A nanobody against a RelE/ParE family toxin: side chains at a helical site

An aspartate on a helix gives this site its character: a negative charge beside a mostly greasy surface, where a binder can place a positive one. The target is a type II toxin-antitoxin system toxin of the RelE/ParE family from Fangia hongkongensis; such toxins are normally held in check by a partner antitoxin. The binder is a nanobody, which meets the target through its three variable loops, CDR1 to CDR3.

Target sequence: MIKTFKHKGLKQLWEHGVSRGVQQKHVEKLLSILTALDNISNEQEILTLFYRLRPHQLHGKRNSWALDVNGNWRLTFELIDGDVYIVDYRDYH
Starting nanobody: QVQLQESGGGLVQAGGSLRLSCTTSGLIFPKYIYSWFRQAPGEEREFVGAIFPPFGLTDYADSVKGRFTISRDNAKNTFYLQMNSLKTEDTAVYYCAAARYRRTVRSEKDQYWGQGTQVTVSS

Backbone model:
């Protein structure tokens, strides 16, 4: 289950349906990714559910994952004991 | 208030096709897993298939793979079951359902249910 966000706009989108803090064209894809993250329990599910988003662990950060969402945009999070923390969404141009 | 309503059921000859619709209200479409179930008289209700939010991923019972397709239309708050190459053993009441969590779909727990629509396949 998703427990915390770093990205405030993404938090408002997930918890309240408020899309002001994200690009409107990303809203449906972000909601789908967040719904899947709320439904995972382990690392294997990251690999199987998100394989088209090139899931990978961040160098030097245990339990930290990145997904390539759109162009240079990445969604990052930590998976700890089946829960998802510190969800962030950034442009890494 | 959450509501699911099936439509499109009826009588069809074996080898024919039929499309069922499930219209939803009170749900935020991408946050739910949508599924179809069926129940023949005197049988337990069985899973037919589901569509998962990421990338339109689908899962089907072995008995319907290659013949049935689930799709969605987010703009209409509707998801569909396209049934092709129908067999008499496909005769059942078909139910649509929505679950918050993937792990509860096949166990039929914590789901919203439609009222069902009859599909009858004649030989």
């Amino acid at each position: 289950m998703i427990k915390t966000f770093k990205h405030k706009g993404l938090k408002q989108l997930w918890e309240h349906g408020v899309s002001r803090g994200v690009q409107q064209k990303h809203v449906e894809k972000l909601l789908s990714i967040l719904t899947a993250l709320d439904n995972i329990s382990n690392e294997q599910e990251i690999l199987t559910l998100f394989y088209r988003l090139r899931p990978h662990q961040l160098h030097g950060k245990r339990n930290s994952w990145a997904l390539d969402v759109n162009g240079n945009w990445r969604l990052t999070f930590e998976l700890i004991d089946g829960d998802v923390y510190i969800v962030d969404y950034r442009d890494y141009h | 208030q959450v509501q699911l309503q099936e439509s499109g059921g009826g009588l069809v000859q074996a080898g024919g096709s039929l499309r069922l619709s499930c219209t939803t209200s009170g749900l935020i479409f991408p946050k739910y897993i949508y599924s179809w179930f069926r129940q023949a008289p005197g049988e337990e209700r069985e899973f037919v298939g589901a569509i998962f939010p990421p990338f339109g991923l689908t899962d089907y019972a072995d008995s319907v793979k290659g013949r049935f397709t689930i799709s969605r239309d987010n703009a209409k708050n509707t998801f569909y079951l396209q049934m092709n190459s129908l067999k008499t053993e496909d005769t059942a009441v078909y139910y649509c359902a929505a679950a918050r969590y993937r792990r509860t779909v096949r166990s039929e727990k914590d789901q919203y249910w439609g009222q069902g629509t009859q599909v009858t396949v004649s030989s």

Numbering is sequential along each chain. The aspartate is target D38, and the starting nanobody answers it with a salt bridge from R100 in CDR3. Nearby, binder R102 pairs with target E45. CDR1 and CDR2 cover the helix residues L31, S32 and T35, with binder K31 on target W14 and binder F55 on target L53.

Structures and outcomes alike are computed: a prediction model's rating of the interface, not a laboratory test, settles every verdict. Each step changes the reference, meaning the best design so far, and a variant replaces it only by ranking higher.

1. The first step is F55G/Y101L. In the reference, F55 in CDR2 packs against target L53, a loop residue, while Y101 in CDR3 makes only slight contact with target M1, D38 and N39. The modelled interface deteriorates severely, and the reference stays. Neither new residue has a reliable placement. Glycine has no side chain to cover L53, which may contribute, but the pair cannot be separated.

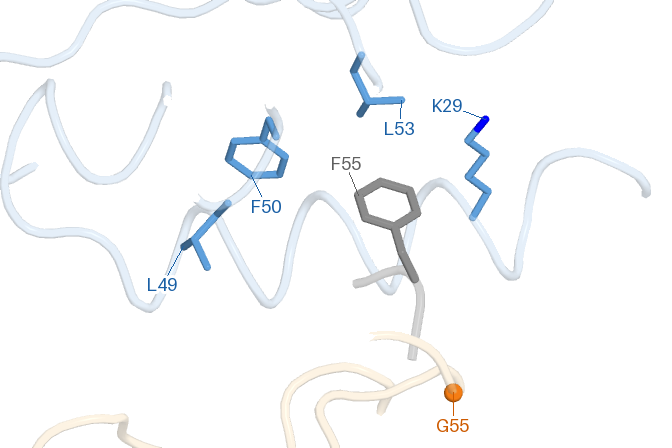
F55G laid onto the earlier design's pose, with the old side chain gray, the new one orange and target residues K29, L49, F50 and L53 blue. Dashes in these pictures mark polar contacts in a single prediction; the description keeps to bonds found in a majority of the models.

2. P54S/F55N changes two neighbours in CDR2. P54 lightly touches target S32 and A36 on a helix, and F55 covers L53. Computed binding goes down sharply, so the reference is unchanged. The model no longer settles on a trustworthy pose. Asparagine is polar where phenylalanine met a greasy leucine, a plausible part of the loss.

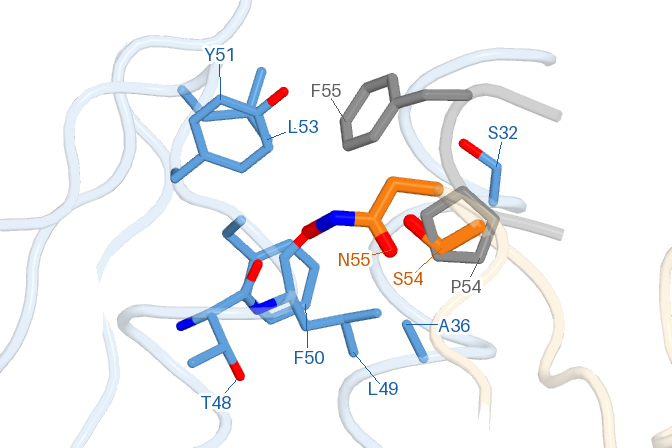
P54S and F55N, near target residues S32, A36, L49, F50 and L53.

3. Y34M/P54A/L57I spans two loops. Y34 in CDR1 has no lasting contact with the target, P54 grazes S32 and A36, and L57 in CDR2 grazes target L49. The variant ranks lower, though not among the steepest falls, and the reference is kept. Its contacts cannot be read with confidence. Alanine offers less surface than proline, but nothing shows which substitution matters.

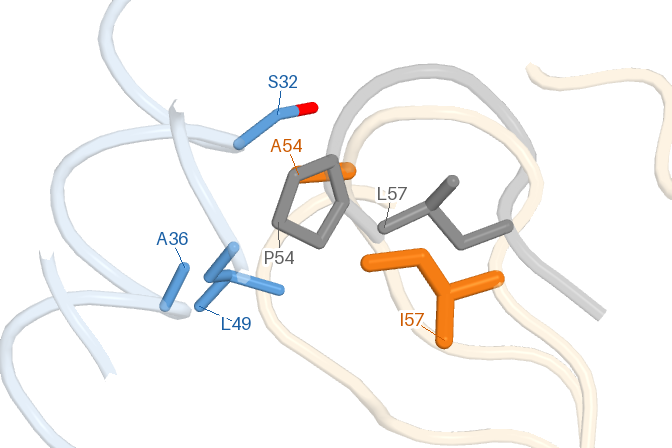
P54A and L57I, near target residues S32, A36 and L49.

4. P54E stands alone, so its effect can be isolated. The proline it replaces has only that light contact with target S32 and A36. The substitution is predicted to be strongly harmful, and the reference remains. No dependable interface is modelled. A likely reason is that glutamate brings a negative charge to a small, uncharged patch.

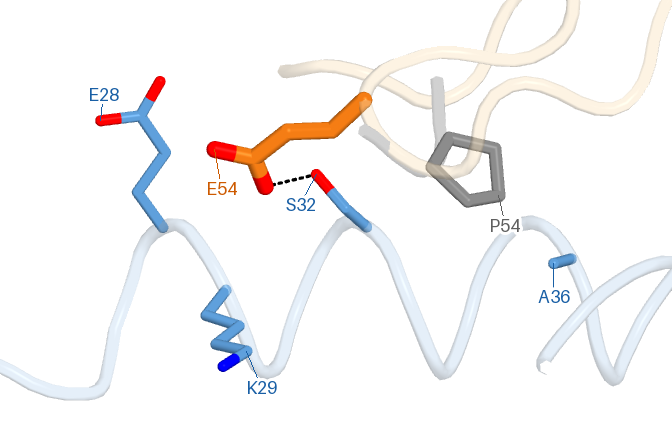
P54E, near target residues E28, K29, S32 and A36.

5. K31F is also a single substitution. The side chain of K31, in CDR1, hydrogen-bonds to the backbone of target W14 and also lies against that tryptophan. Predicted affinity falls steeply, leaving the reference as it was. The new pose is unreliable. Phenylalanine can offer an aromatic surface but cannot replace lysine's hydrogen bond, which probably counts against it.

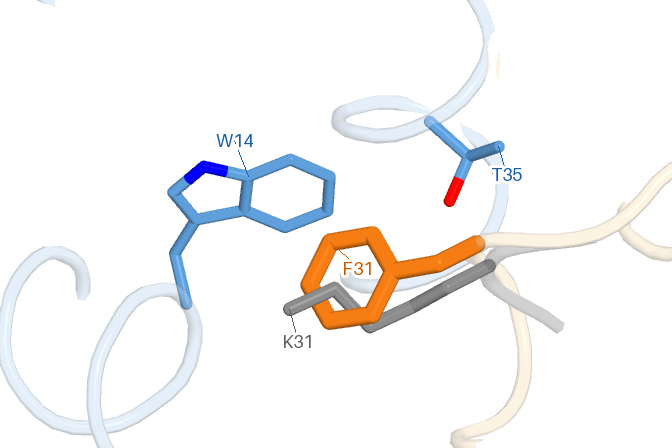
K31F laid onto the earlier design's pose, near target residues W14 and T35.

6. P54W returns to the proline that lightly touches target S32 and A36, again with no other change. The modelled interface improves, and this variant becomes the reference. W54 now packs against S32, T35, A36 and N39 along the helix. The simplest inference is size: the broad aromatic side chain covers target surface that proline leaves largely open.

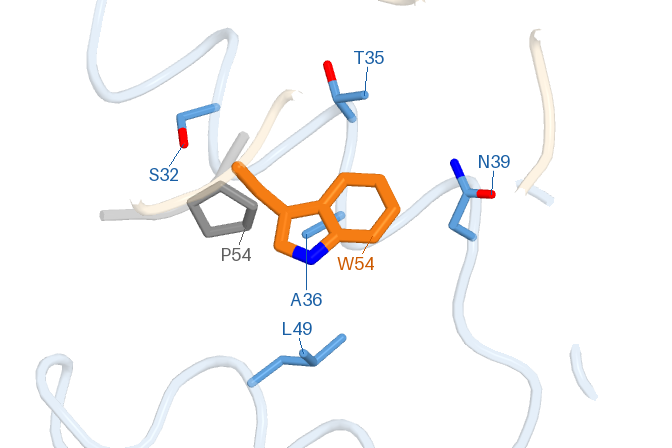
P54W, near target residues S32, T35, A36, N39 and L49.

7. F55K/R100K/Y101Q alters three contact positions. In the new reference F55 packs against target F50, R100 holds its salt bridge with D38, and Y101 rests on M1. The combination ranks far lower, and the reference stands. No pose is convincing enough to interpret. Placing lysine's charge against greasy F50 may be costly, though the other two changes could share the blame.

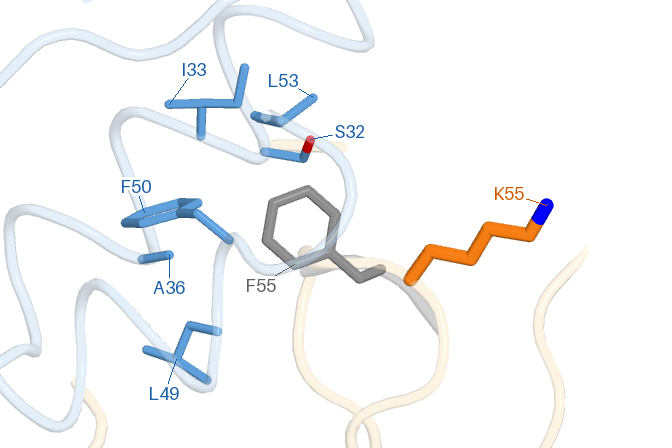
F55K, near target residues S32, I33, A36, L49, F50 and L53.

8. F55I/R102H pairs CDR2 with CDR3. F55 packs against target F50; R102 forms a salt bridge with E45 and hydrogen-bonds to N39 through both its backbone and its side chain. Computed binding goes down, and the reference holds. I55 still packs, on L49 and F50, whereas H102 keeps only its backbone bond to N39. W54 also loses T35 and A36, while P30 and K31 gain some contacts. The missing salt bridge is a reasonable suspect, not a proven one.

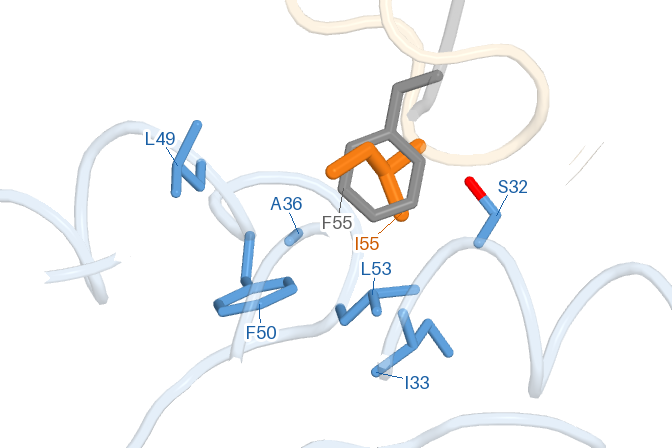
F55I, near target residues S32, I33, A36, L49, F50 and L53.

9. F55Y/Y101F adds a hydroxyl at one position and removes one at the other. F55 packs against target F50, and Y101 against M1. The pair is predicted to be very harmful, so the reference does not move. The model gives no firm placement. Tyrosine's added polarity may suit the greasy F50 region poorly, but the contacts do not explain so large a drop.

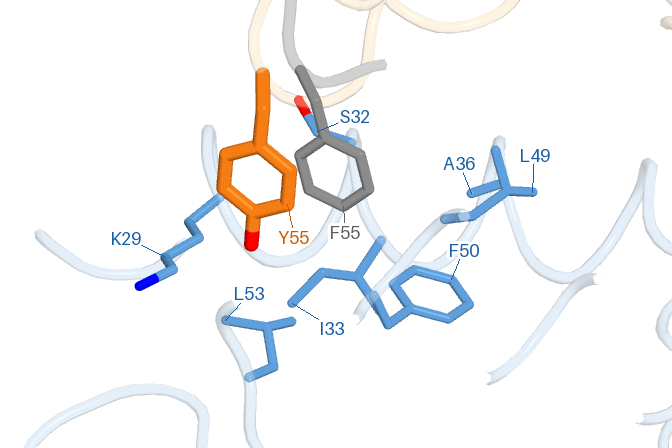
F55Y, near target residues K29, I33, L49, F50 and L53.

10. P30M/Y101R joins CDR1 to CDR3. P30 packs against target L31, and Y101 against M1. Predicted affinity rises by a large margin, and the variant becomes the reference. M30 reaches L31 and S32, with a backbone hydrogen bond to T35. R101 keeps M1 and adds a salt bridge and a side-chain hydrogen bond to the backbone, both at D38. Opposite charges probably help there, though M30 may share the credit.

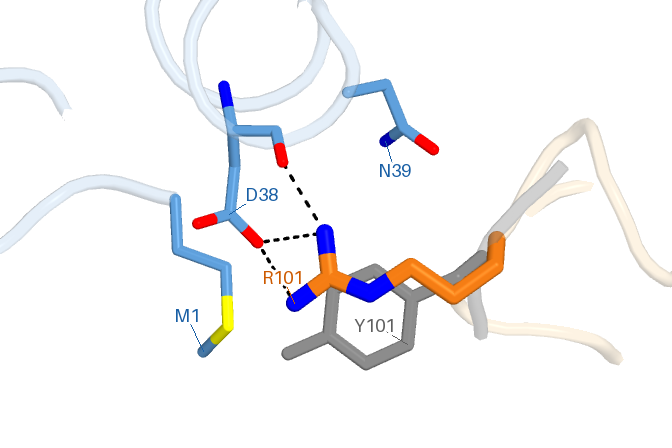
Y101R, near target residues M1, D38 and N39.

11. R101K/R102K exchanges two arginines for lysines. R101 engages target M1 and D38; R102 has a backbone bond to N39 and a salt bridge with E45. The change is predicted to be harmless, with a ranking about level, and the reference is retained. Both salt bridges persist. K101 gives up M1, while K102 packs on N39. Conserved positive charge plausibly accounts for the tolerance.

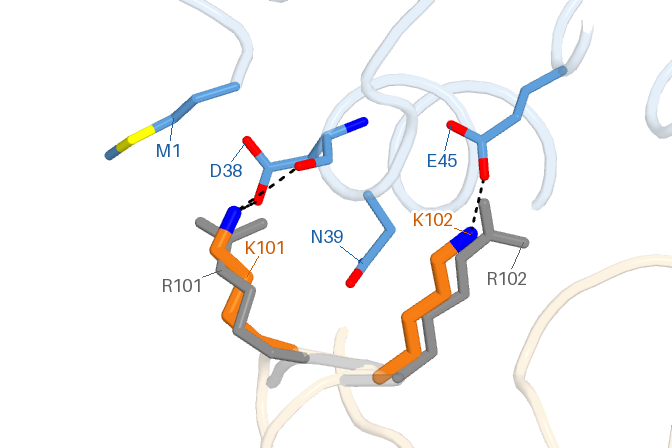
R101K and R102K, near target residues M1, D38, N39 and E45.

12. I28V trims one CDR1 side chain. I28 packs against target H16, at the first helix. The variant ranks lower, and the reference carries on. V28 packs instead on G17, in the adjoining loop. The smaller side chain may cover this edge less well, but the shift in contact is modest and does not fully explain the result.

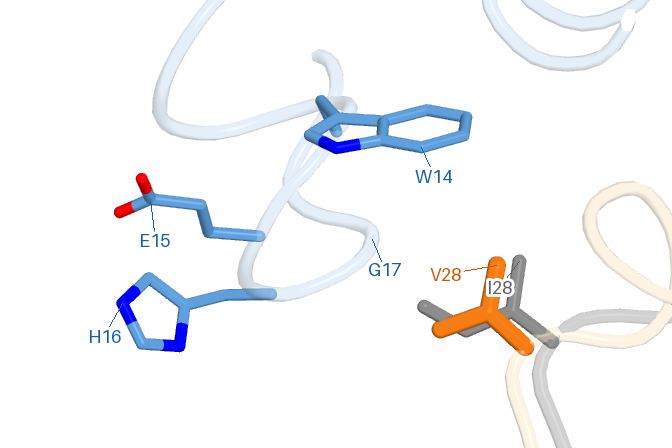
I28V, near target residues W14, E15, H16 and G17.

13. R102E reverses a charge in CDR3. R102 bonds to target N39 through its backbone and forms a salt bridge with E45. The modelled interface deteriorates, and the reference is kept. E102 retains the backbone bond but not the salt bridge, and M30 loses its backbone bond to T35. Two negative charges, E102 and target E45, would be expected to repel.

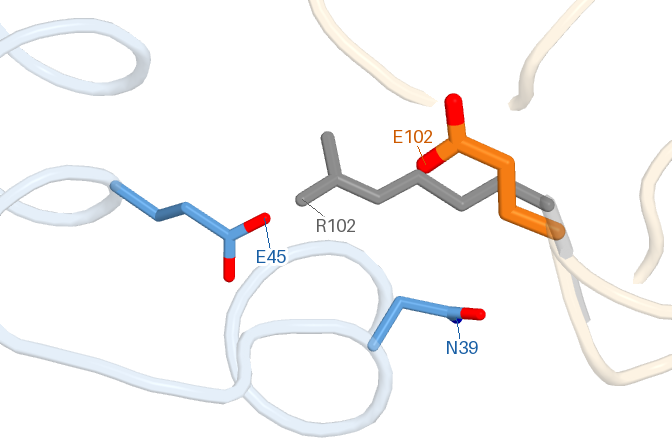
R102E, near target residues N39 and E45.

14. I28F/A99R/T104G combines one contact residue with two CDR3 residues that have no steady target contact. I28 packs against target H16. Computed binding goes up, and this variant becomes the reference. F28 now covers G17 and L31, while R99 and G104 still make no steady contact. M30 loses its backbone bond to T35. Phenylalanine's larger greasy surface may help, but the credit cannot be assigned to it alone.

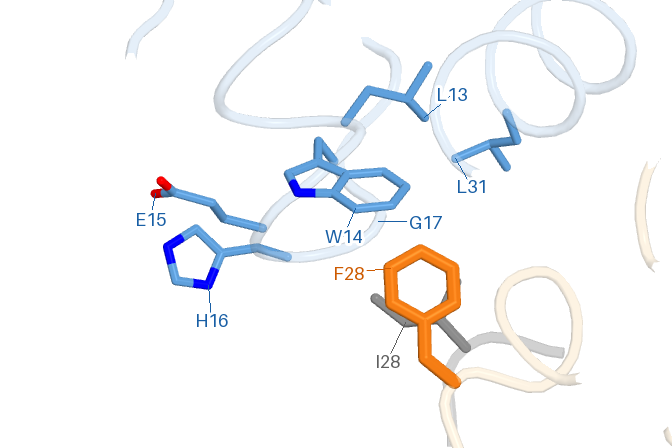
I28F, near target residues L13, W14, H16, G17 and L31.

15. F28L/P53F/R101Y touches all three loops. F28 packs on target G17 and L31; P53 in CDR2 packs on T35 and makes a backbone hydrogen bond to S32; R101 engages M1 and D38. The variant ranks far lower, and the reference is unaltered. No new contact can be trusted. Tyrosine lacks the positive charge that pairs with D38, one likely cost among three changes.

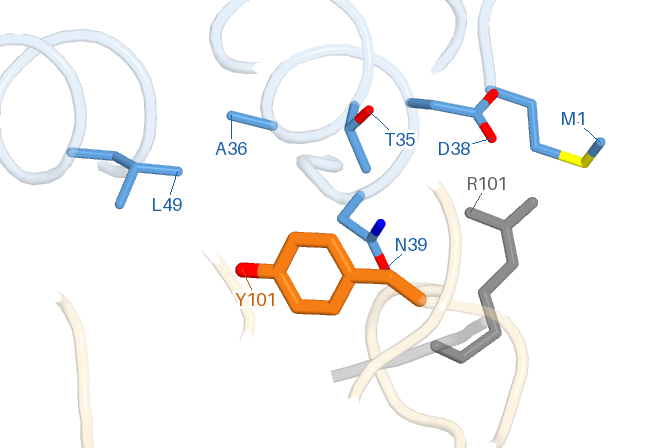
R101Y laid onto the earlier design's pose, near target residues M1, D38 and N39.

16. M30L/K31M/R101T again combines CDR1 and CDR3. M30 packs on target E28 and L31, K31 bonds to the W14 backbone and packs on W14, and R101 engages M1 and D38. Predicted affinity drops heavily; the reference remains. L30 keeps only L31. M31 packs on W14, L31 and T35 but loses the hydrogen bond, and T101 merely brushes N39. Losing two positive side chains probably outweighs the added greasy contact.

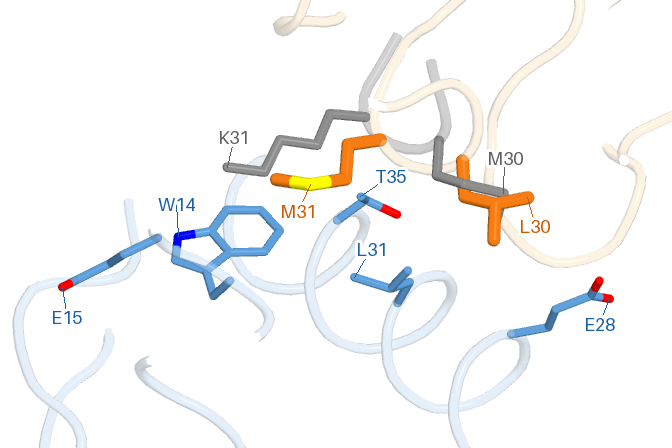
M30L and K31M, near target residues W14, E15, E28, L31 and T35.

The highest-ranked design is the one from step 14, predicted to be far better than the start. It carries I28F, P30M, P54W, A99R, Y101R and T104G.

Final nanobody: QVQLQESGGGLVQAGGSLRLSCTTSGLFFMKYIYSWFRQAPGEEREFVGAIFPWFGLTDYADSVKGRFTISRDNAKNTFYLQMNSLKTEDTAVYYCAARRRRRGVRSEKDQYWGQGTQVTVSS

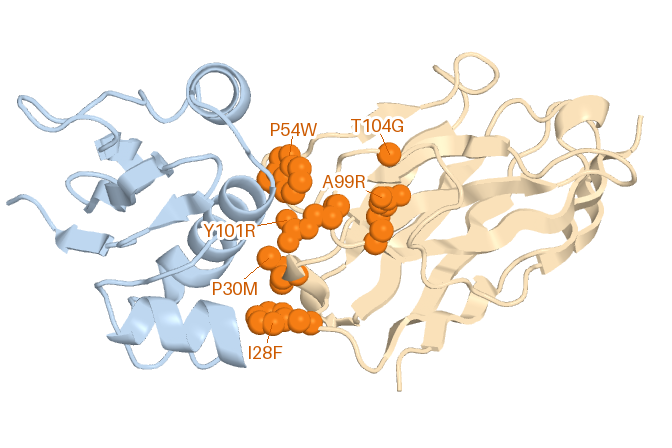
The whole final complex, with the target pale blue, the binder pale orange and the side chains that differ from the start as orange spheres.

What this target wants from a binder, as far as the predictions go, is positive charge at one end of the site and well-fitted greasy surface along the rest. In CDR3, R100 and R101 meet target D38, and R102 meets E45. Arginine or lysine is favored at 101 and 102; glutamate at 102 is disfavored on its own evidence. Uncharged residues at 101 fare worse than arginine, but always in company, and R100 is tested only within a combination.

In CDR2, position 54 favors a broad aromatic: tryptophan helps alone, and glutamate harms alone. Keeping F55 against I33, L49, F50 and L53 is the cautious choice, since every replacement sits in a losing combination, though none is tested singly. P53 also merits keeping, on thinner evidence.

In CDR1, K31 should keep its side-chain hydrogen bond to the W14 backbone; phenylalanine there is harmful alone. Position 28 favors a large greasy side chain, with valine worse than isoleucine and phenylalanine promising but not isolated. Methionine at 30 suits L31, with the same reservation. The predictions therefore favor avoiding negative charge near E45 or the helix patch at S32 and A36, and avoiding the loss of positive charge facing D38.